Q: The target is a bacterial 6,7-dimethyl-8-ribityllumazine synthase, with this sequence: MRLAIVASRFNEALASKLLERAQAEARKHGAEAIIVSVPGALEIPVVLQWLAQSGRYDALVALGAVIRGETYHFEVVANESARGVMDVALESGLPIANGILTTEDEAQAEARLEKGAEAVRVALEMAKLRHRLHEER

The starting design is an 88-residue minibinder: SERERYEERMNAFLDALEEEMRFTESPRAFEALKRYYEEIGYELLDVMEEAEERGDEERFRRARDEFESLMERAAELIELLRELRELQ

Structure prediction before any mutation:
Amino acid sequence: MRLAIVASRFNEALASKLLERAQAEARKHGAEAIIVSVPGALEIPVVLQWLAQSGRYDALVALGAVIRGETYHFEVVANESARGVMDVALESGLPIANGILTTEDEAQAEARLEKGAEAVRVALEMAKLRHRLHEER
Amino acid sequence: SERERYEERMNAFLDALEEEMRFTESPRAFEALKRYYEEIGYELLDVMEEAEERGDEERFRRARDEFESLMERAAELIELLRELRELQ
Repeated sequence: MRLAIVASRFNEALASKLLERAQAEARKHGAEAIIVSVPGALEIPVVLQWLAQSGRYDALVALGAVIRGETYHFEVVANESARGVMDVALESGLPIANGILTTEDEAQAEARLEKGAEAVRVALEMAKLRHRLHEER
Repeated sequence: SERERYEERMNAFLDALEEEMRFTESPRAFEALKRYYEEIGYELLDVMEEAEERGDEERFRRARDEFESLMERAAELIELLRELRELQ
């Protein structure tokens, strides 16, 4: 399985912990994962779109933290990043797991770092399902 | 003017982003990104003008540094998008 992880750098300490959970999970399943770093969550969908169009990956993962009070224009970033991830998945037909944390504060995000590993598990599960459906045709 | 010079840099980024948009079927994400950078950029330019009028050099430098940081982020994104397109 070949993954690409698009990870936002915003709040670097938190972002790095989230990414570490995802990378560890990918290694645990023997999946090859490349990392593409972007400045913030709003930059994720446009990069996902290019990666999906490349045909090189079985699934994609989006990672980031959007925290009220720390993220300028929080509502726009939260809503449009989530919509963008969904739009790319629907348009490309490629499995894309959304591991972007959207929380009221840093403590809530720290409590949800497992989301990084969960996103990888979801991406791998959906990639396997997609391969099975294509084989049955 | 100095403001016009900063605006030209921001508009160059927005134009470059629009060029990359021609290679995509999902314009909504690009439009959201354009609005975000444009709103922050103009807010910083307004702060710089106000600080200059008041002689507040520290506030001016902070806003300018933030604007430069924003443009550095923009340049990194455009370079990344072009690299990804070339891998097609």

Where does it sit?

A: Its three helices lie against target helices bearing Leu42, Val46, Trp50 and Glu80, and loops bearing Arg9, Pro39, Tyr72 and His73. Every structure and effect here is a prediction, with no binding measurements behind it.

Q: The first candidate has arginine in place of binder Glu43, which hydrogen-bonds to target Tyr72, and tyrosine in place of Leu81, which rests on target Val46. What happens?

A: Predicted affinity is lower. The arginine only grazes target His73 and Val76, while the tyrosine lies on target Trp50. Either could be responsible.

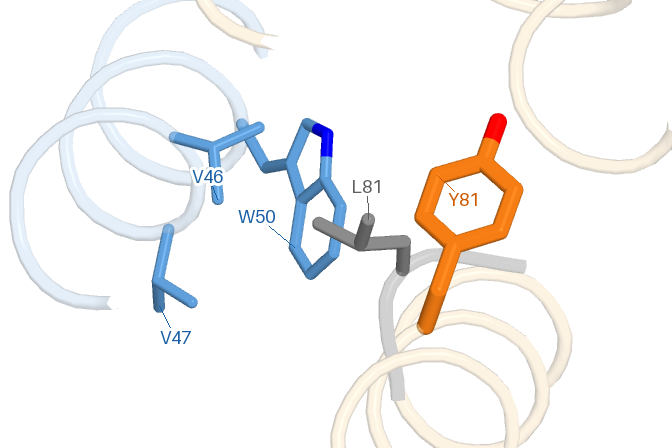
Tyrosine in place of Leu81 near target Val46, Val47 and Trp50, with the old side chain gray, the new orange and the target blue. Only one of the repeated predictions is pictured each time, with dashes for its possible hydrogen bonds; some don't hold up in repeat predictions, and the text doesn't count them.

Q: And tyrosine in place of Leu81 alone?

A: That is also predicted to diminish binding. The ring again trades target Val46 for Trp50, suggesting that leucine fits this hydrophobic patch better.

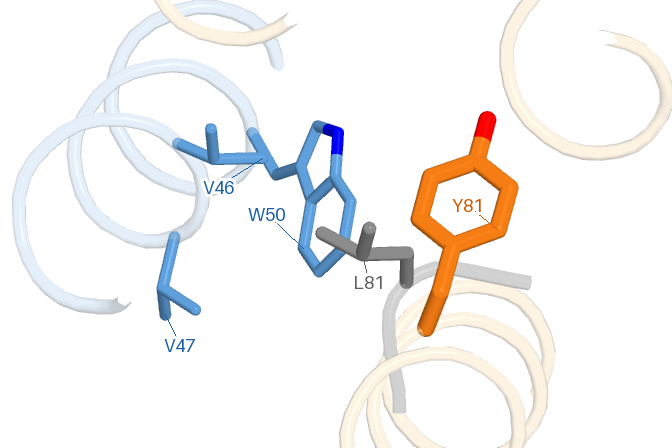
Tyrosine in place of Leu81, with target Val46, Val47 and Trp50.

Q: What about proline in place of Tyr37, which hydrogen-bonds to target Glu43, with methionine in place of Leu87, whose backbone bonds to target Arg56?

A: The calculation strongly disfavors the pair and yields no reliable pose. Proline may disrupt the second helix, though neither change is tested alone.

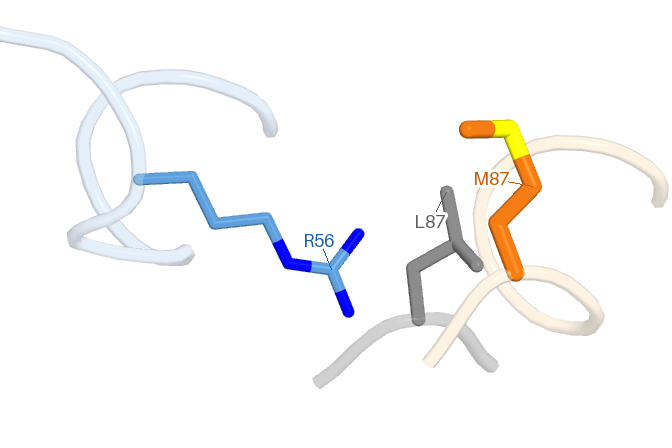
Methionine in place of Leu87, with target Arg56.

Q: Suppose aspartate stands in place of binder Glu43, the partner of target Tyr72?

A: This is expected to enhance affinity, and it becomes the working design. Aspartate hydrogen-bonds to target His73 instead, a partner its shorter reach may suit. Binder Thr24 also gains a bond to target Gln53.

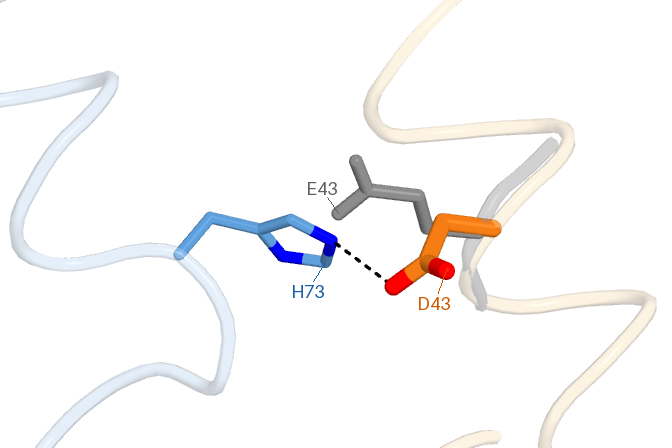
Aspartate in place of Glu43 beside target His73, with the old binder laid onto the new pose.

Q: Binder Phe30 lies against target Val46 and Trp50. How does leucine fare there?

A: Predicted affinity is about the same, so phenylalanine stays. Leucine keeps only Val46, suggesting that the ring's contact with Trp50 is dispensable.

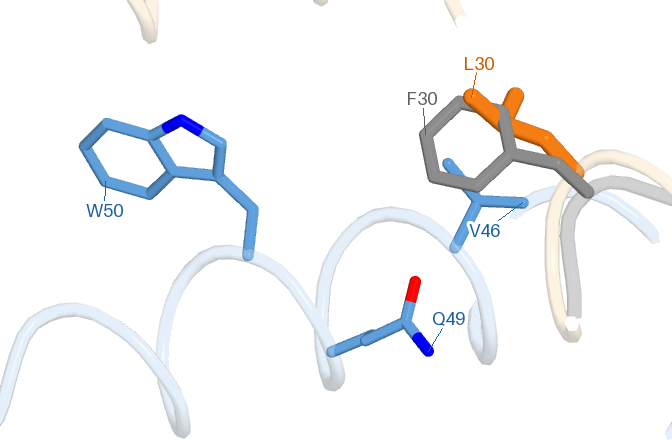
Leucine in place of Phe30, with target Val46, Gln49 and Trp50.

Q: And proline in place of Ala29, which touches target Val46 early in the second helix?

A: It is predicted to diminish binding. Proline meets target Pro45 instead, binder Leu77 loses target Val46, and binder Arg28 nears the like-charged target Arg83. The rigid ring may shift how the helix sits.

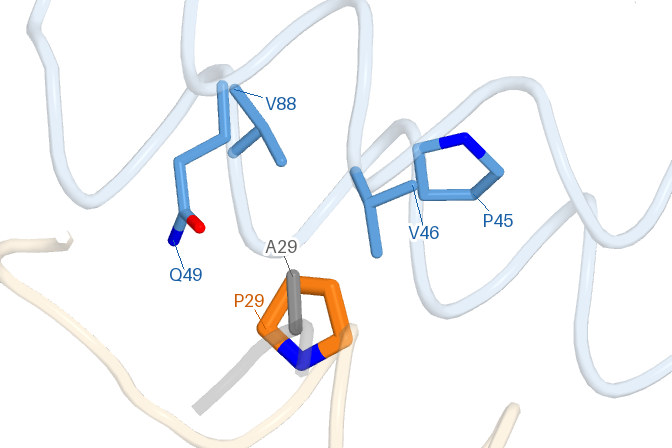
Proline in place of Ala29, with target Pro45, Val46, Gln49 and Val88.

Q: Glu76, in the binder's third helix, forms a salt bridge with target Arg9 and touches Pro39. What does tyrosine do there?

A: Predicted affinity is lower. Tyrosine contacts both and hydrogen-bonds to the backbone of target Ser37, yet its bulk may be awkward at this spot.

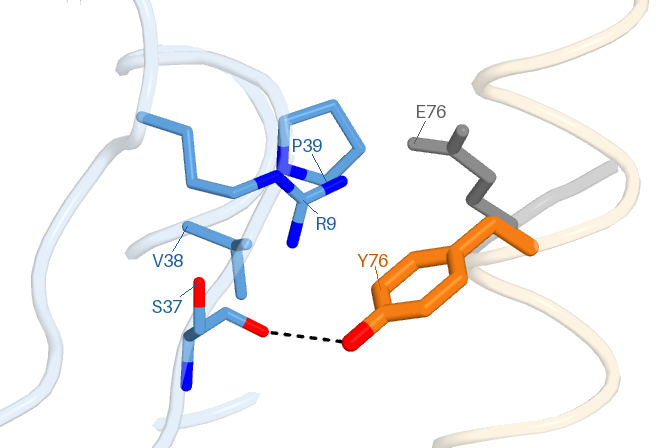
Tyrosine in place of Glu76, with target Arg9, Ser37, Val38 and Pro39.

Q: What of glutamine in place of Tyr36, which rests on target Leu42 and Glu80 and hydrogen-bonds to the latter?

A: It is predicted to boost binding greatly and joins Asp43 in the working design. Glutamine makes the same contacts, so they don't explain the gain. A slimmer polar side chain may simply fit more easily.

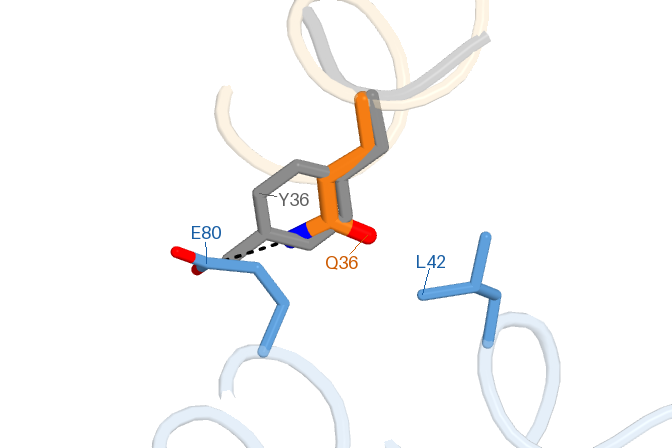
Glutamine in place of Tyr36, with target Leu42 and Glu80.

Q: Binder Glu66 hydrogen-bonds to target Thr71 and the backbone of Tyr72. What if leucine replaces it, with glutamine in place of Glu76, the partner of target Arg9?

A: Together they are expected to reduce affinity. Leucine touches Tyr72 but cannot make those bonds, while glutamine keeps a hydrogen bond to Arg9. The lost loop bonds are a plausible cause, though not isolated.

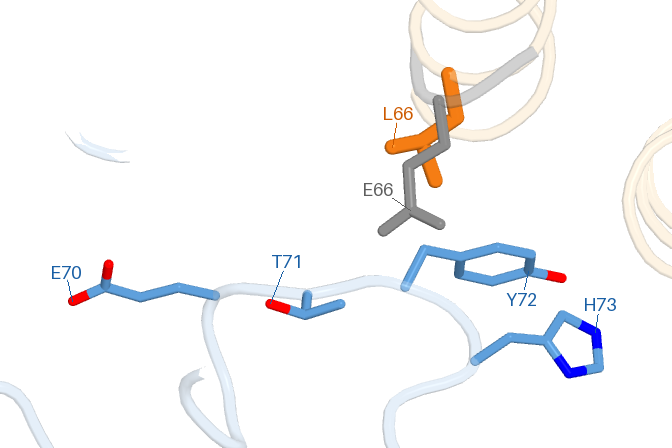
Leucine in place of Glu66, with target Glu70, Thr71, Tyr72 and His73.

Q: And glutamate in place of Leu87, which now has no lasting target contact?

A: Predicted affinity hardly moves, and leucine stays. Glutamate merely brushes target Arg56, probably too loosely for the opposite charges to matter.

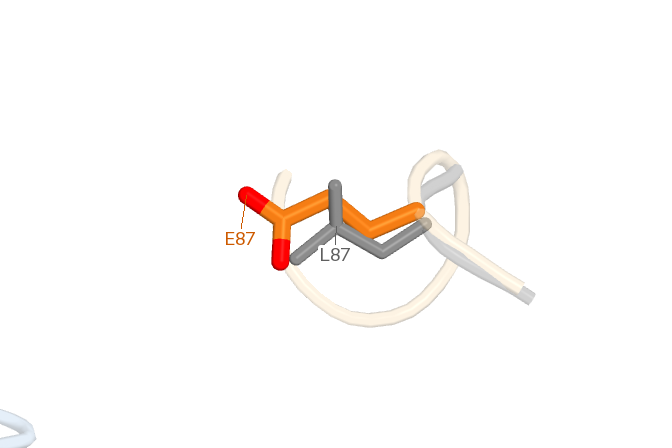
Glutamate in place of Leu87, with no target residue near enough to draw.

Q: How about phenylalanine in place of Leu14, off the interface in the first helix, with isoleucine in place of binder Val47, which grazes target Tyr72?

A: Predicted affinity is higher, and both enter the working design. Isoleucine settles against Tyr72, while phenylalanine stays off the target. The added packing may help, but the two effects cannot be separated.

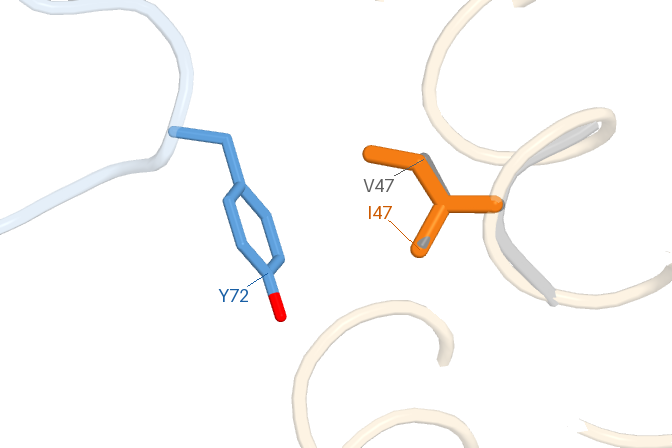
Isoleucine in place of Val47, with target Tyr72.

Q: In a binder loop, Thr24 and the backbone of Glu25 hydrogen-bond to target Gln53. What about isoleucine in place of Thr24 and phenylalanine in place of Glu25?

A: Predicted affinity is much lower. Isoleucine leans on target Gln49 and Trp50, phenylalanine keeps the backbone bond, and binder Phe30 leaves target Val46. Losing threonine's hydroxyl may matter, as may reshaping the loop.

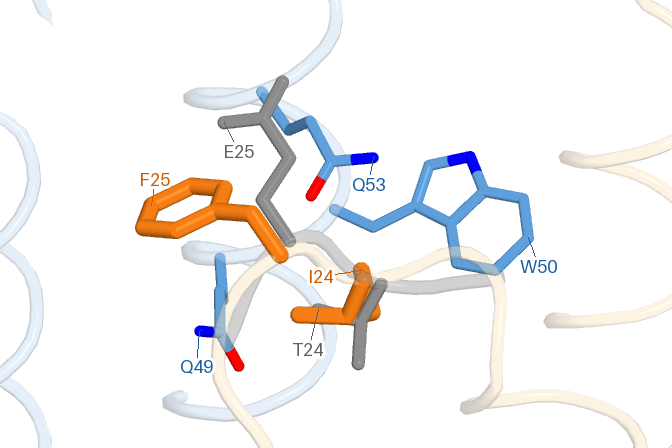
Isoleucine in place of Thr24 and phenylalanine in place of Glu25, with target Gln49, Trp50 and Gln53.

Q: Take methionine in place of Ile47, against target Tyr72, with glutamine in place of Arg85, which skims target Trp50. What follows?

A: The calculation is indifferent, so neither is kept. Each new side chain makes much the same contact as the old.

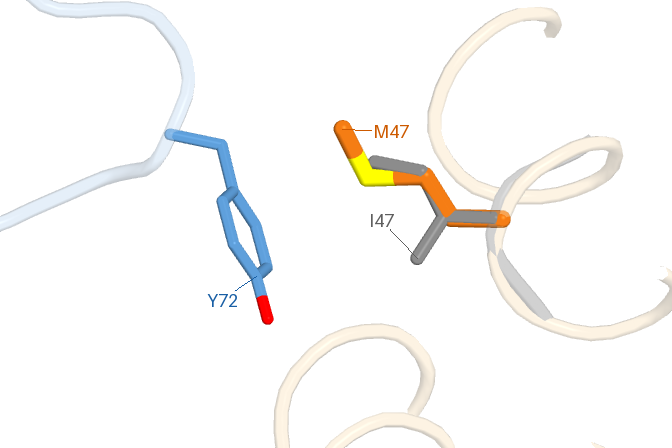
Methionine in place of Ile47, with target Tyr72.

Q: And serine in place of Glu76, which still pairs with target Arg9?

A: Predicted binding is essentially unchanged, and glutamate stays. Serine hydrogen-bonds to Arg9 and touches target Pro39, so the charge appears optional.

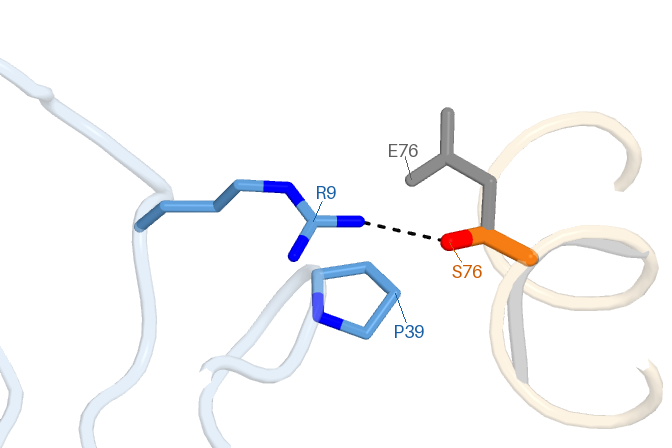
Serine in place of Glu76, with target Arg9 and Pro39.

Q: What about leucine in place of Ile47, on target Tyr72?

A: Predicted affinity is similar, and isoleucine remains. Leucine covers the same ring, which seems to accept several hydrophobic shapes.

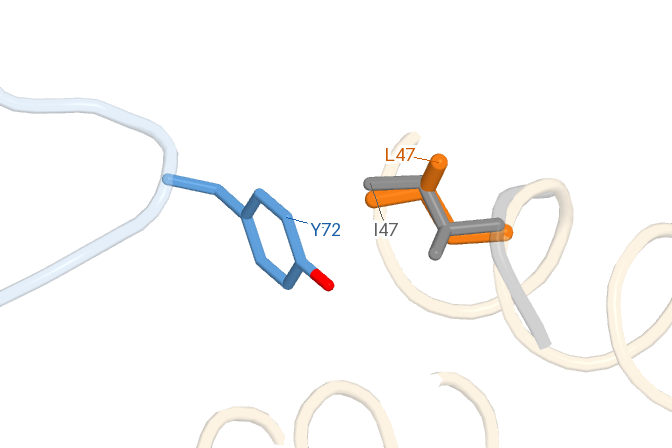
Leucine in place of Ile47, with target Tyr72.

Q: Binder Glu66 now touches target Thr71 and Tyr72 and bonds to the latter's backbone. How does tyrosine do there?

A: It is expected to reduce affinity sharply. Only the packing against Tyr72 survives, and binder Arg62 loses that residue. As with leucine, the backbone bond is gone, suggesting that this loop needs a well-placed acceptor.

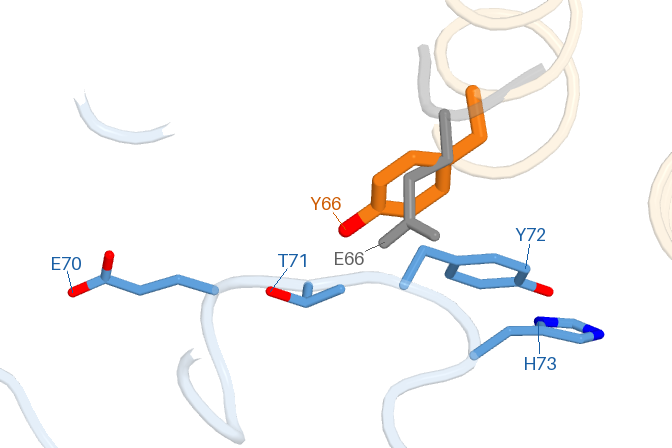
Tyrosine in place of Glu66, with target Glu70, Thr71, Tyr72 and His73.

Q: And serine in place of Ile40, which nestles against target His73 and Val76?

A: The calculation disfavors it. Serine reaches only His73, and binder Asp43 no longer packs there. A small polar group probably leaves this space underfilled.

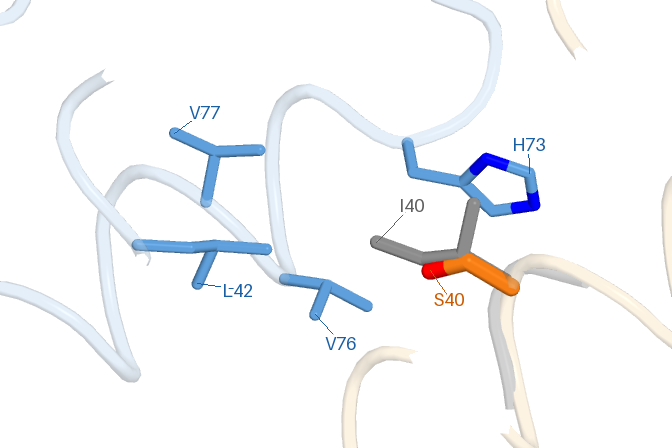
Serine in place of Ile40, with target Leu42, His73, Val76 and Val77.

Q: What of phenylalanine in place of Leu33, which sits on target Leu42 and Val46?

A: Predicted affinity is lower. The ring keeps both and adds target Glu43, but binder Gln36 loses Leu42, perhaps through crowding.

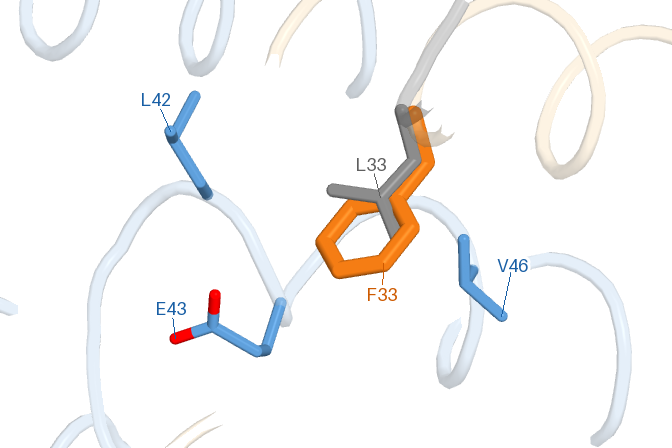
Phenylalanine in place of Leu33, with target Leu42, Glu43 and Val46.

Q: And isoleucine in place of Asp43, which hydrogen-bonds to target His73?

A: That is predicted to diminish binding. Isoleucine finds no stable partner on the target, supporting the idea that the polar bond matters.

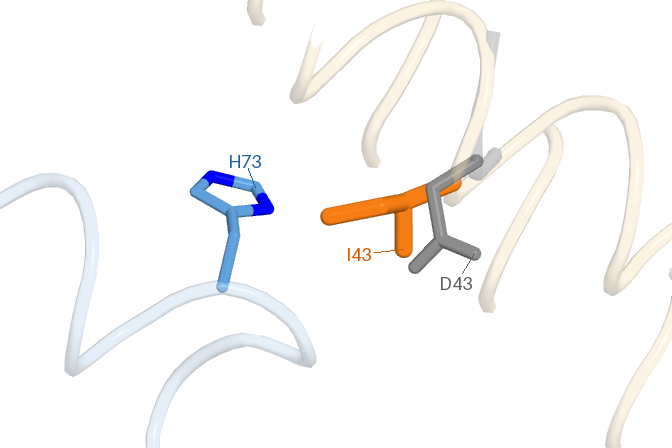
Isoleucine in place of Asp43, with target His73.

Q: Which design comes out best?

A: The one carrying Phe14, Gln36, Asp43 and Ile47. Its predicted affinity is far higher than the starting design's, and its interface is modelled with confidence: SERERYEERMNAFFDALEEEMRFTESPRAFEALKRQYEEIGYDLLDIMEEAEERGDEERFRRARDEFESLMERAAELIELLRELRELQ

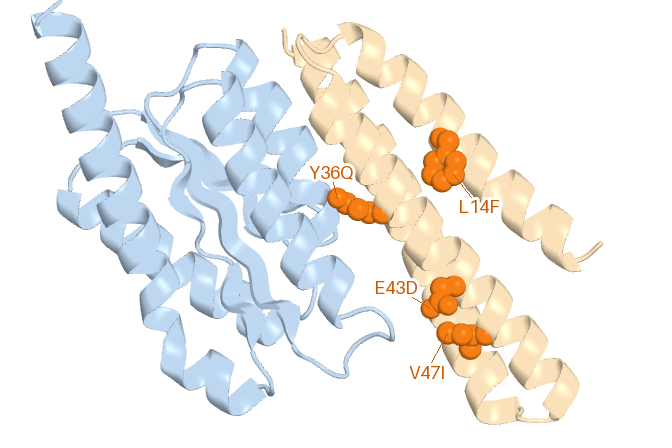
The final complex, with the target pale blue, the binder pale orange and the changed side chains as orange spheres.

Q: So what does this target want from a binder?

A: The predictions favor moderately sized hydrophobic side chains at the center: binder Leu33 on target Leu42 and Val46, Ile40 on target His73 and Val76, and isoleucine or leucine at binder position 47 on target Tyr72. Around these, they favor well-placed polar groups: binder Gln36 beside target Glu80, Asp43 at target His73, Glu66 at the backbone of target Tyr72, and probably Thr24 at target Gln53. Glutamate or serine at binder position 76 serves target Arg9.

They disfavor aromatic rings at binder positions 33, 36, 66, 76 and 81, serine at 40, isoleucine at 43, and proline at 29 and probably 37. A larger side chain that touches more of the target does not necessarily raise predicted affinity.